User: The target is small ribosomal subunit protein bS16 from Similichlamydia: MALKIRLRQQGQRNRKVYRFVVADARCPREGRYIECLGWYNPFAVGSQLEFVLSEEKTLYWLEKGAQPTESFLNFLNKSAPAAVQLLEARRSLRARKRKEERRRSATRRKAGA

The starting nanobody, numbered sequentially, is: QVQLVESGGGSVQAGGSLRLSCAASGTISSIDRMGWFRQAPGKEREGVAALKVRTGRTYYADSVKGRFTVSLDNAKNTVYLQMNSLKPEDTALYYCAALVVSYGDDDDVTMTMYWGQGTQVTVSA

Predicted complex (target, then binder):
């Protein structure tokens, strides 16, 4: 899979913004991404939001095999621990379901012997 | 690889003033923003004031606007926070911070926050 989730700078020189985007690594870089997941300002002051992230869209693309870059992983670990917990909970549930399917398959094979 | 050294904290009565300083050293050419955060006991750290290094544009929390002034001495790579008309609610551990932004080949942006050790500001009623 060539899909990535990365942090990307957009905008003019004096008003640059940093966005979380899903992009195909094979496409030309400039101006092209598949979807915007949100934005990030680690230097927010007062009532400004530090970030906005669509957790639902993020999980959707991670399930599609999108590979988070180091920048995106660093953001998640530092600024969005609730999103990390949500993503881990969904991974654990899928892992349990796979383990149960293997256990049922193994039990069925034994009984059929 | 950025080091930040803070100074200027202390105790003052309400209505008083303090000036905090933060000297930056190391690989400082990539610093995008500098500024000040604070954390009072039992509260989350909050951004107080920030300065965009390239343009000099400043940003303030509403709670300090008009009372605090952030500035930068480019020659000394030192950011200042002038705190006037201090209130007991301003009591906190104040941290200098620097945001370093690096650009990768894949349009990926790496952001690293560097922090000072913190300097205590205490405002008595």
């Amino acid at each position: 899979m060539a899909l990535k989730i990365r942090l990307r700078q957009q905008g003019q020189r004096n008003r640059k913004v940093y966005r979380f985007v899903v992009a195909d690594a094979r496409c030309p870089r400039e101006g092209r991404y598949i979807e915007c997941l949100g934005w990030y300002n680690p230097f927010a002051v007062g009532s400004q939001l530090e970030f906005v992230l669509s957790e639902e869209k993020t999980l959707y693309w991670l399930e599609k095999g999108a590979q988070p870059t180091e920048s995106f992983l660093n953001f998640l670990n530092k600024s969005a621990p609730a999103a990390v917990q949500l993503l881990e909970a969904r991974r654990s549930l899928r892992a349990r379901k796979r383990k149960e399917e293997r256990r049922r398959s193994a039990t069925r094979r034994k009984a059929g012997a | 690889q950025v080091q930040l050294v803070e100074s200027g904290g202390g105790s003052v009565q309400a209505g008083g003033s303090l000036r905090l300083s933060c000297a930056a050293s190391g690989t400082i050419s990539s610093i995008d923003r500098m500024g000040w955060f604070r954390q009072a006991p039992g509260k989350e750290r909050e951004g107080v004031a920030a300065l965009k290094v390239r343009t000099g544009r400043t940003y303030y929390a509403d709670s300090v606007k008009g009372r605090f002034t952030v500035s930068l001495d480019n020659a000394k790579n030192t950011v200042y926070l002038q705190m006037n008309s201090l209130k007991p609610e301003d009591t906190a551990l104040y941290y200098c911070a620097a945001l370093v932004v690096s650009y990768g080949d894949d349009d990926d942006v790496t952001m690293t926050m560097y922090w000072g050790q913190g300097t205590q500001v205490t405002v008595s009623a």

Reply: Every structure and binding outcome discussed here is computed rather than measured.

User: Is G104L/D106Y bad news for binding?

Reply: Yes, predicted binding is far weaker. Binder G104 has no steady contact, but D106 forms a salt bridge with target K4 and a backbone hydrogen bond to target R6. The mutant cannot be placed reliably. Losing the charge may contribute, though neither mutation is isolated.

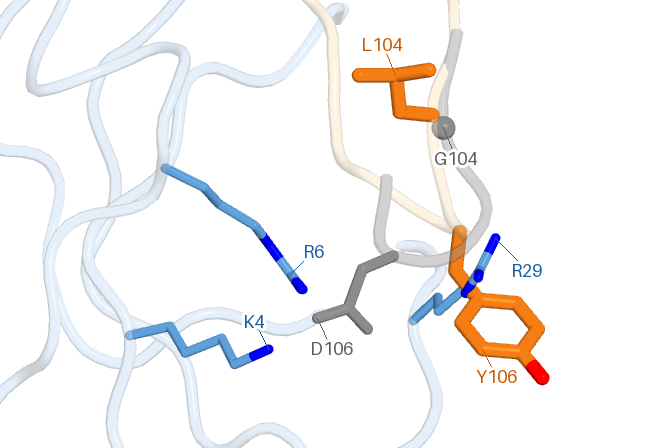
G104L/D106Y laid onto the earlier pose, with old side chains gray, new ones orange, and target K4, R6 and R29 blue. Only one of the repeated predictions is pictured each time, with dashes for its possible hydrogen bonds; some don't hold up in repeat predictions, and the text doesn't count them.

User: G104F/D107G: good idea or bad idea?

Reply: Bad idea; predicted binding drops sharply, with no dependable pose. Binder D107 rests against target R29 beforehand, but that contact alone does not explain the drop.

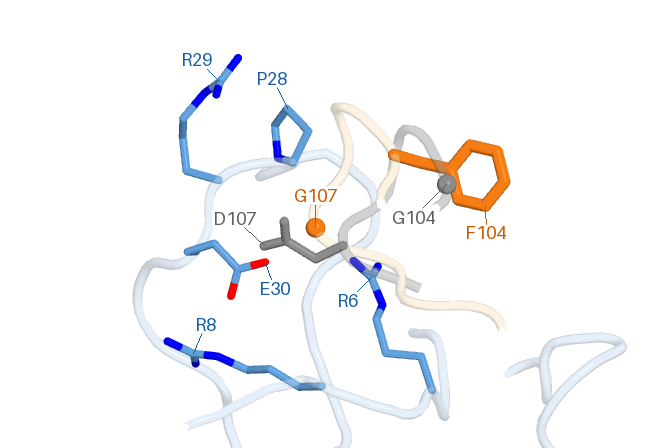
G104F/D107G near target R6, R8 and R29.

User: Does R54L/Y103T/D107Q/D108N reduce the binder's hold?

Reply: Yes, the predicted hold is greatly reduced. Originally, binder R54 lies by target R13, Y103 hydrogen-bonds to target Q9, D107 touches target R29, and D108 hydrogen-bonds to target L7, T69 and S71. No convincing complex emerges, perhaps because this polar network is disturbed.

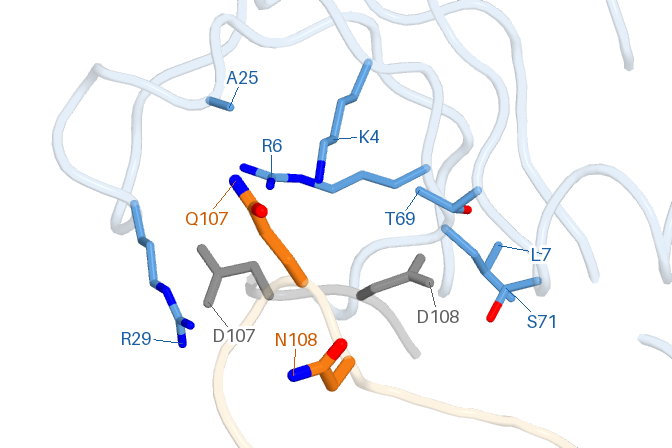
D107Q/D108N laid onto the earlier pose, near target L7, R29, T69 and S71.

User: Is T110L bad news?

Reply: No, it's very good news for predicted binding. Binder T110 only grazes target S71, whereas leucine packs against target E70 and S71, probably helped by its longer reach. Binder D107 loses its contact with target R29. This mutant becomes the working design.

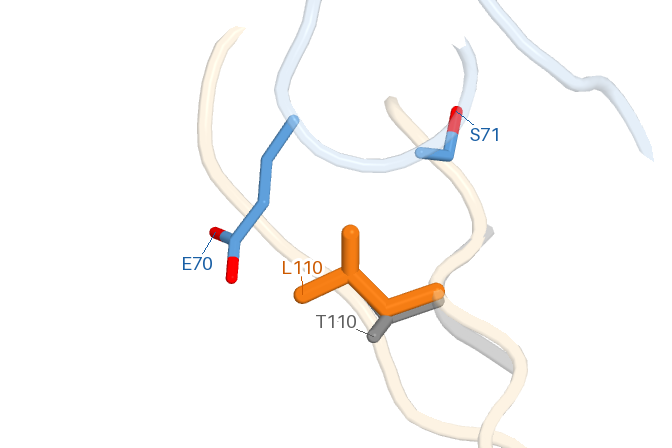
T110L beside target E70 and S71.

User: L110R: good idea or bad?

Reply: Bad idea; predicted binding drops. Arginine hardly reaches target E70 and S71, suggesting that a flexible, charged side chain fits less snugly. New contacts elsewhere, including a salt bridge from binder D107 to target R6, do not compensate. Leucine stays.

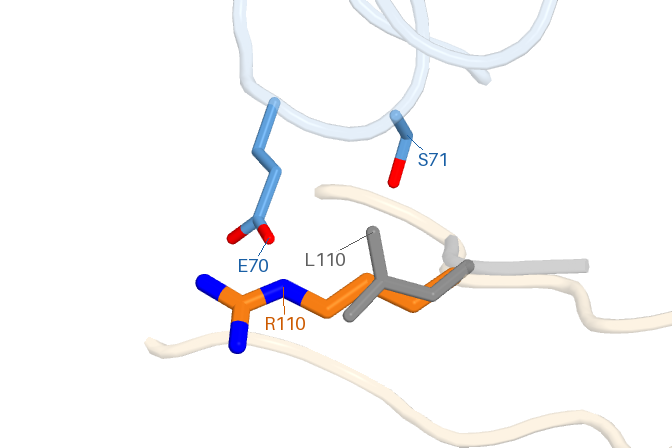
L110R beside target E70 and S71.

User: Does V109S loosen the hold?

Reply: Yes, the modelled hold is far weaker. Binder V109 pairs its backbone with target L7 and packs against target L7, R8 and Y18. Serine could make the same backbone bond, yet gives no reliable pose, so the nonpolar packing probably matters.

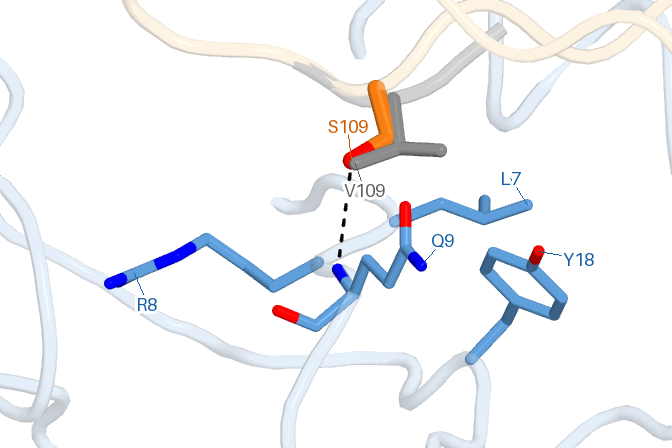
V109S near target L7, R8 and Y18.

User: Is K52Y/M111P bad news for binding?

Reply: No, it's good news: predicted binding improves. Binder K52 has no steady partner, while tyrosine hydrogen-bonds to the backbone of target N14, R15 and K16. Proline keeps methionine's packing against target L7, Y18 and Y40, but not P42. Binder D32 also gains a salt bridge with target K16, while Y103 loses its hydrogen bond to target Q9. Both mutations enter the working design, their separate contributions unknown.

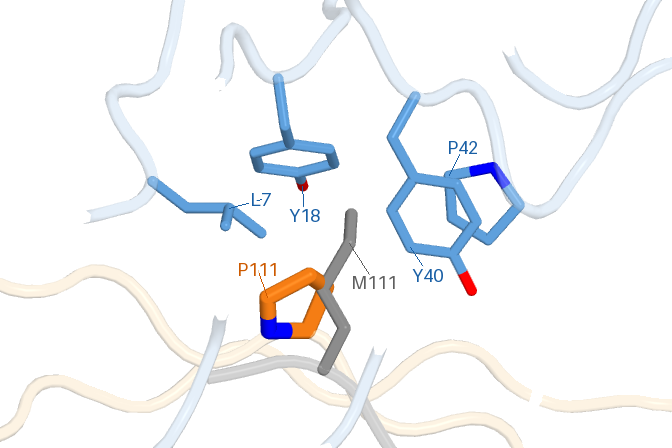
M111P among target L7, Y18, Y40 and P42.

User: D32W/A98G/L99F/Y103R: good idea or bad?

Reply: Bad idea; computed binding falls steeply, leaving the pose uncertain. The mutant removes the charge paired with target K16 and enlarges binder L99, which sits against target P42 and F43. Either could hurt. Binder A98 and Y103 have only marginal contacts beforehand.

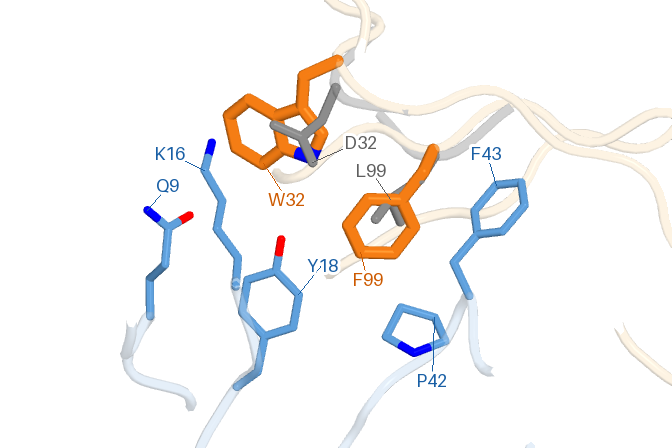
D32W/L99F laid onto the earlier pose, near target K16, P42 and F43.

User: Does R57H/A97R/L99I/V109S weaken the hold?

Reply: Yes, the predicted hold is much weaker, with no trustworthy pose. In the working design, R57 touches target N14, while A97 and L99 meet target F43. Arginine at 97 may crowd that ring, but V109S, already damaging alone, could be enough.

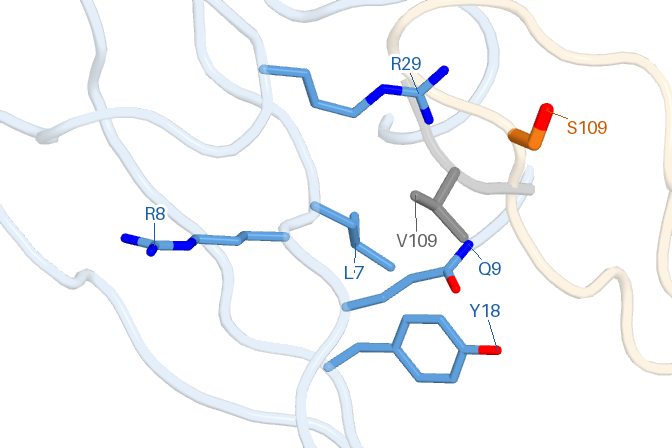
V109S near target L7, Q9 and Y18.

User: Is A50W/M113F bad news?

Reply: Yes, very bad news for predicted binding. Both positions still contact target F43, and tryptophan adds a hydrogen bond to its backbone. Nearby bonds rearrange: binder Y52 loses its bond to target N14, and binder Y59 switches from target F43 to N14. Crowding is plausible, but the contacts do not clearly explain so large a loss.

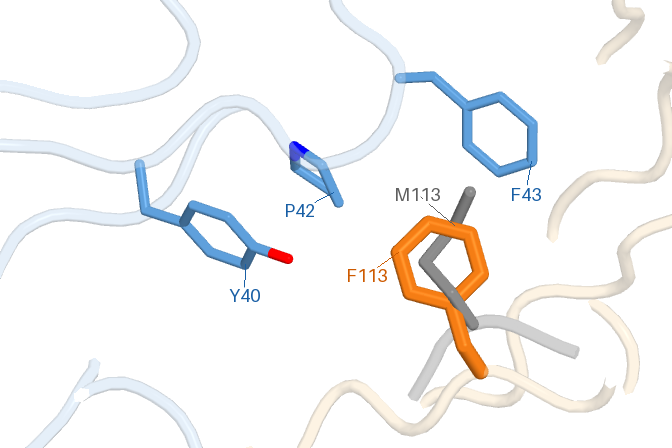
M113F beside target Y40, P42 and F43.

User: D32E/R33Q: good idea or bad?

Reply: Neither, really. Predicted binding holds steady. Glutamate preserves the salt bridge with target K16 and adds a hydrogen bond to target Q9, while glutamine meets target F43 as arginine does. The working design is unchanged.

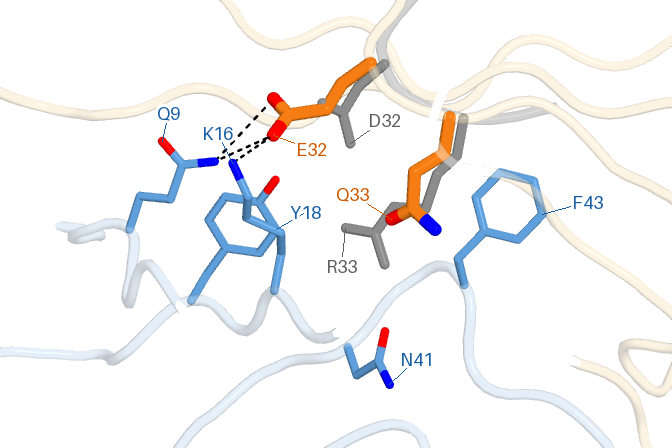
D32E/R33Q near target Q9, K16 and F43.

User: Does G104F/D107G/T112V/M113R reduce the hold?

Reply: No, the predicted hold becomes firmer. Binder R113 keeps methionine's packing against target P42 and F43, adding a hydrogen bond to the P42 backbone and a salt bridge with target E50. Binder G107 retains a backbone bond to target R6, while F104 and V112 merely brush the target. Binder Y103 regains its bond to target Q9.

All four join the working design, and none can be credited alone. G104F/D107G fares badly in the starting design, so its effect seems to depend on the surrounding sequence.

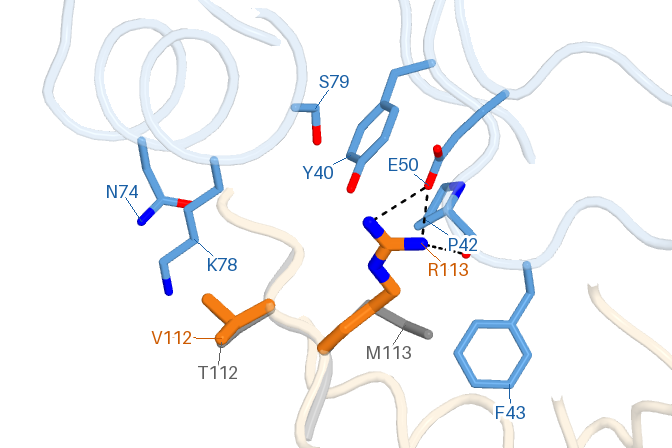
T112V/M113R near target P42, F43, E50, N74 and K78.

User: Is R33Q/V53T/R57G/R113L bad news?

Reply: No, it is predicted to be neither good nor bad, and is not kept. Binder Q33 still meets target F43, T53 has no steady partner, and G57 nearly loses target N14. Leucine at 113 keeps the packing without arginine's polar bonds, suggesting the salt bridge with target E50 is dispensable.

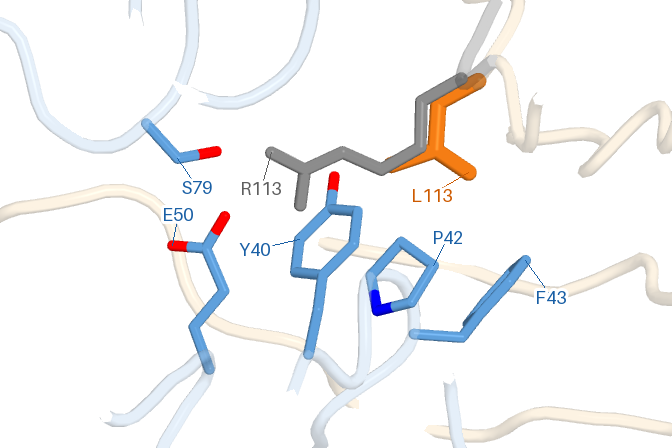
R113L near target P42, F43 and E50.

User: R33S/D105G/P111Y/R113K: good idea or bad?

Reply: Bad idea; predicted binding plunges, and no pose is dependable. Binder P111 nestles against target L7, Y18 and Y40, where tyrosine may be too broad. However, binder R33 and R113 both contact target F43, and D105 skims target R29, so the cause is unresolved.

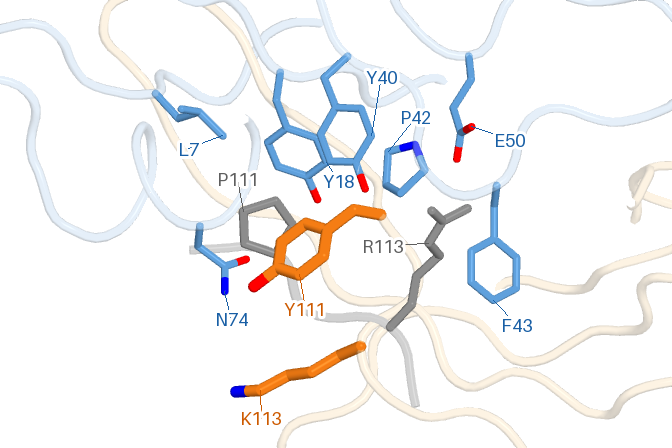
P111Y/R113K laid onto the earlier pose, near target L7, Y18, Y40 and E50.

User: Does L99R loosen the hold?

Reply: Yes, the computed hold is greatly reduced. Leucine packs against target P42 and F43, which arginine scarcely touches. The binder shifts, its R33 and F37 lose target F43, and its D32 loses the salt bridge with target K16. This nonpolar patch apparently accommodates a charge at 99 poorly.

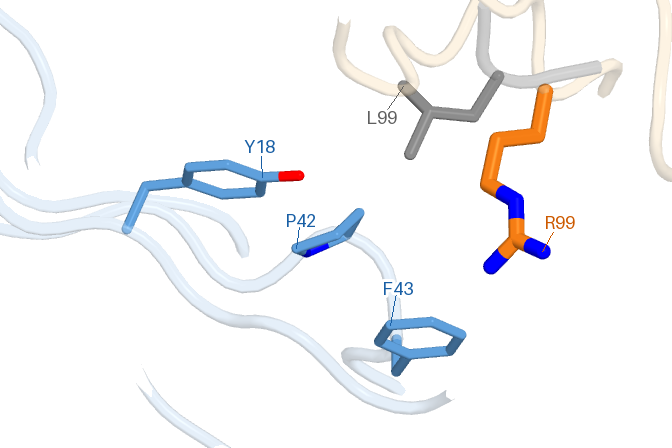
L99R beside target Y18, P42 and F43.

User: Is T55S/R57S/T58P/L110S bad news?

Reply: No, predicted binding is about the same, and the working design stands. Binder S55 and S57 still contact target N14, and position 58 remains without a steady partner. Serine at 110 gives up leucine's packing against target S71 and N74. Given the earlier gain from T110L, the contacts do not explain this tolerance.

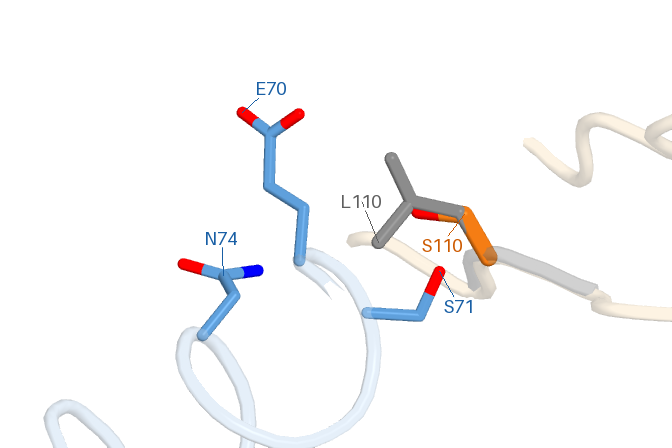
L110S near target E70, S71 and N74.

User: L110F: good idea or bad?

Reply: Neither; modelled binding holds steady. Phenylalanine keeps the contacts with target S71 and N74 and adds E70, without evident benefit. Leucine stays.

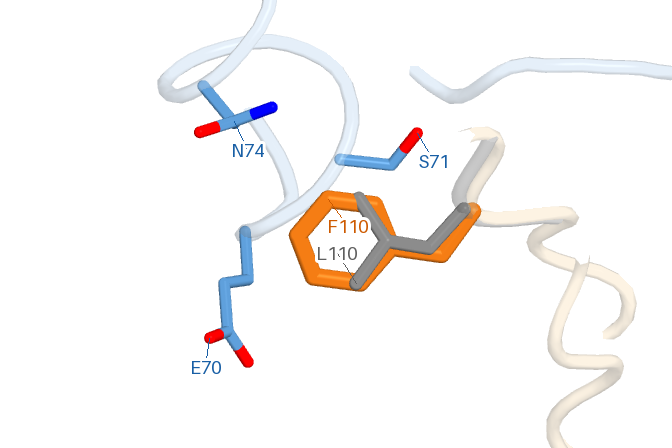
L110F near target E70, S71 and N74.

User: Which design is best overall?

Reply: The one carrying K52Y/G104F/D107G/T110L/M111P/T112V/M113R, which has a confidently modelled interface and is predicted to bind far better than the start: QVQLVESGGGSVQAGGSLRLSCAASGTISSIDRMGWFRQAPGKEREGVAALYVRTGRTYYADSVKGRFTVSLDNAKNTVYLQMNSLKPEDTALYYCAALVVSYFDDGDVLPVRYWGQGTQVTVSA

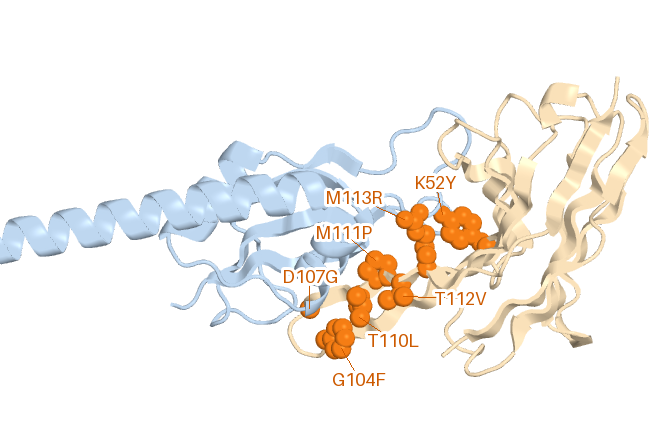
The final complex, with the target pale blue, the binder pale orange and the mutated side chains as orange spheres.

User: What does this target want from a binder?

Reply: The predictions favor enclosing target F43 with binder R33, F37, A50, Y59, A97, L99 and R113. Leucine suits 99, the two alanines are probably best left small, and 113 accepts arginine, methionine or leucine in the combinations tried.

Along the target strand containing L7, they favor valine at binder 109, proline or methionine at 111, and retaining the polar contacts of binder D106 and D108. Leucine or phenylalanine suits 110, although serine is tolerated in one combination. Toward target N14 and K16, the favored designs offer a hydrogen-bonding tyrosine at 52 and an acidic side chain at 32.

The clearest things to avoid are arginine at binder 99 or 110 and serine at 109. Bulky replacements at 50, 97 and 111 also look risky, though that evidence comes only from combined mutations.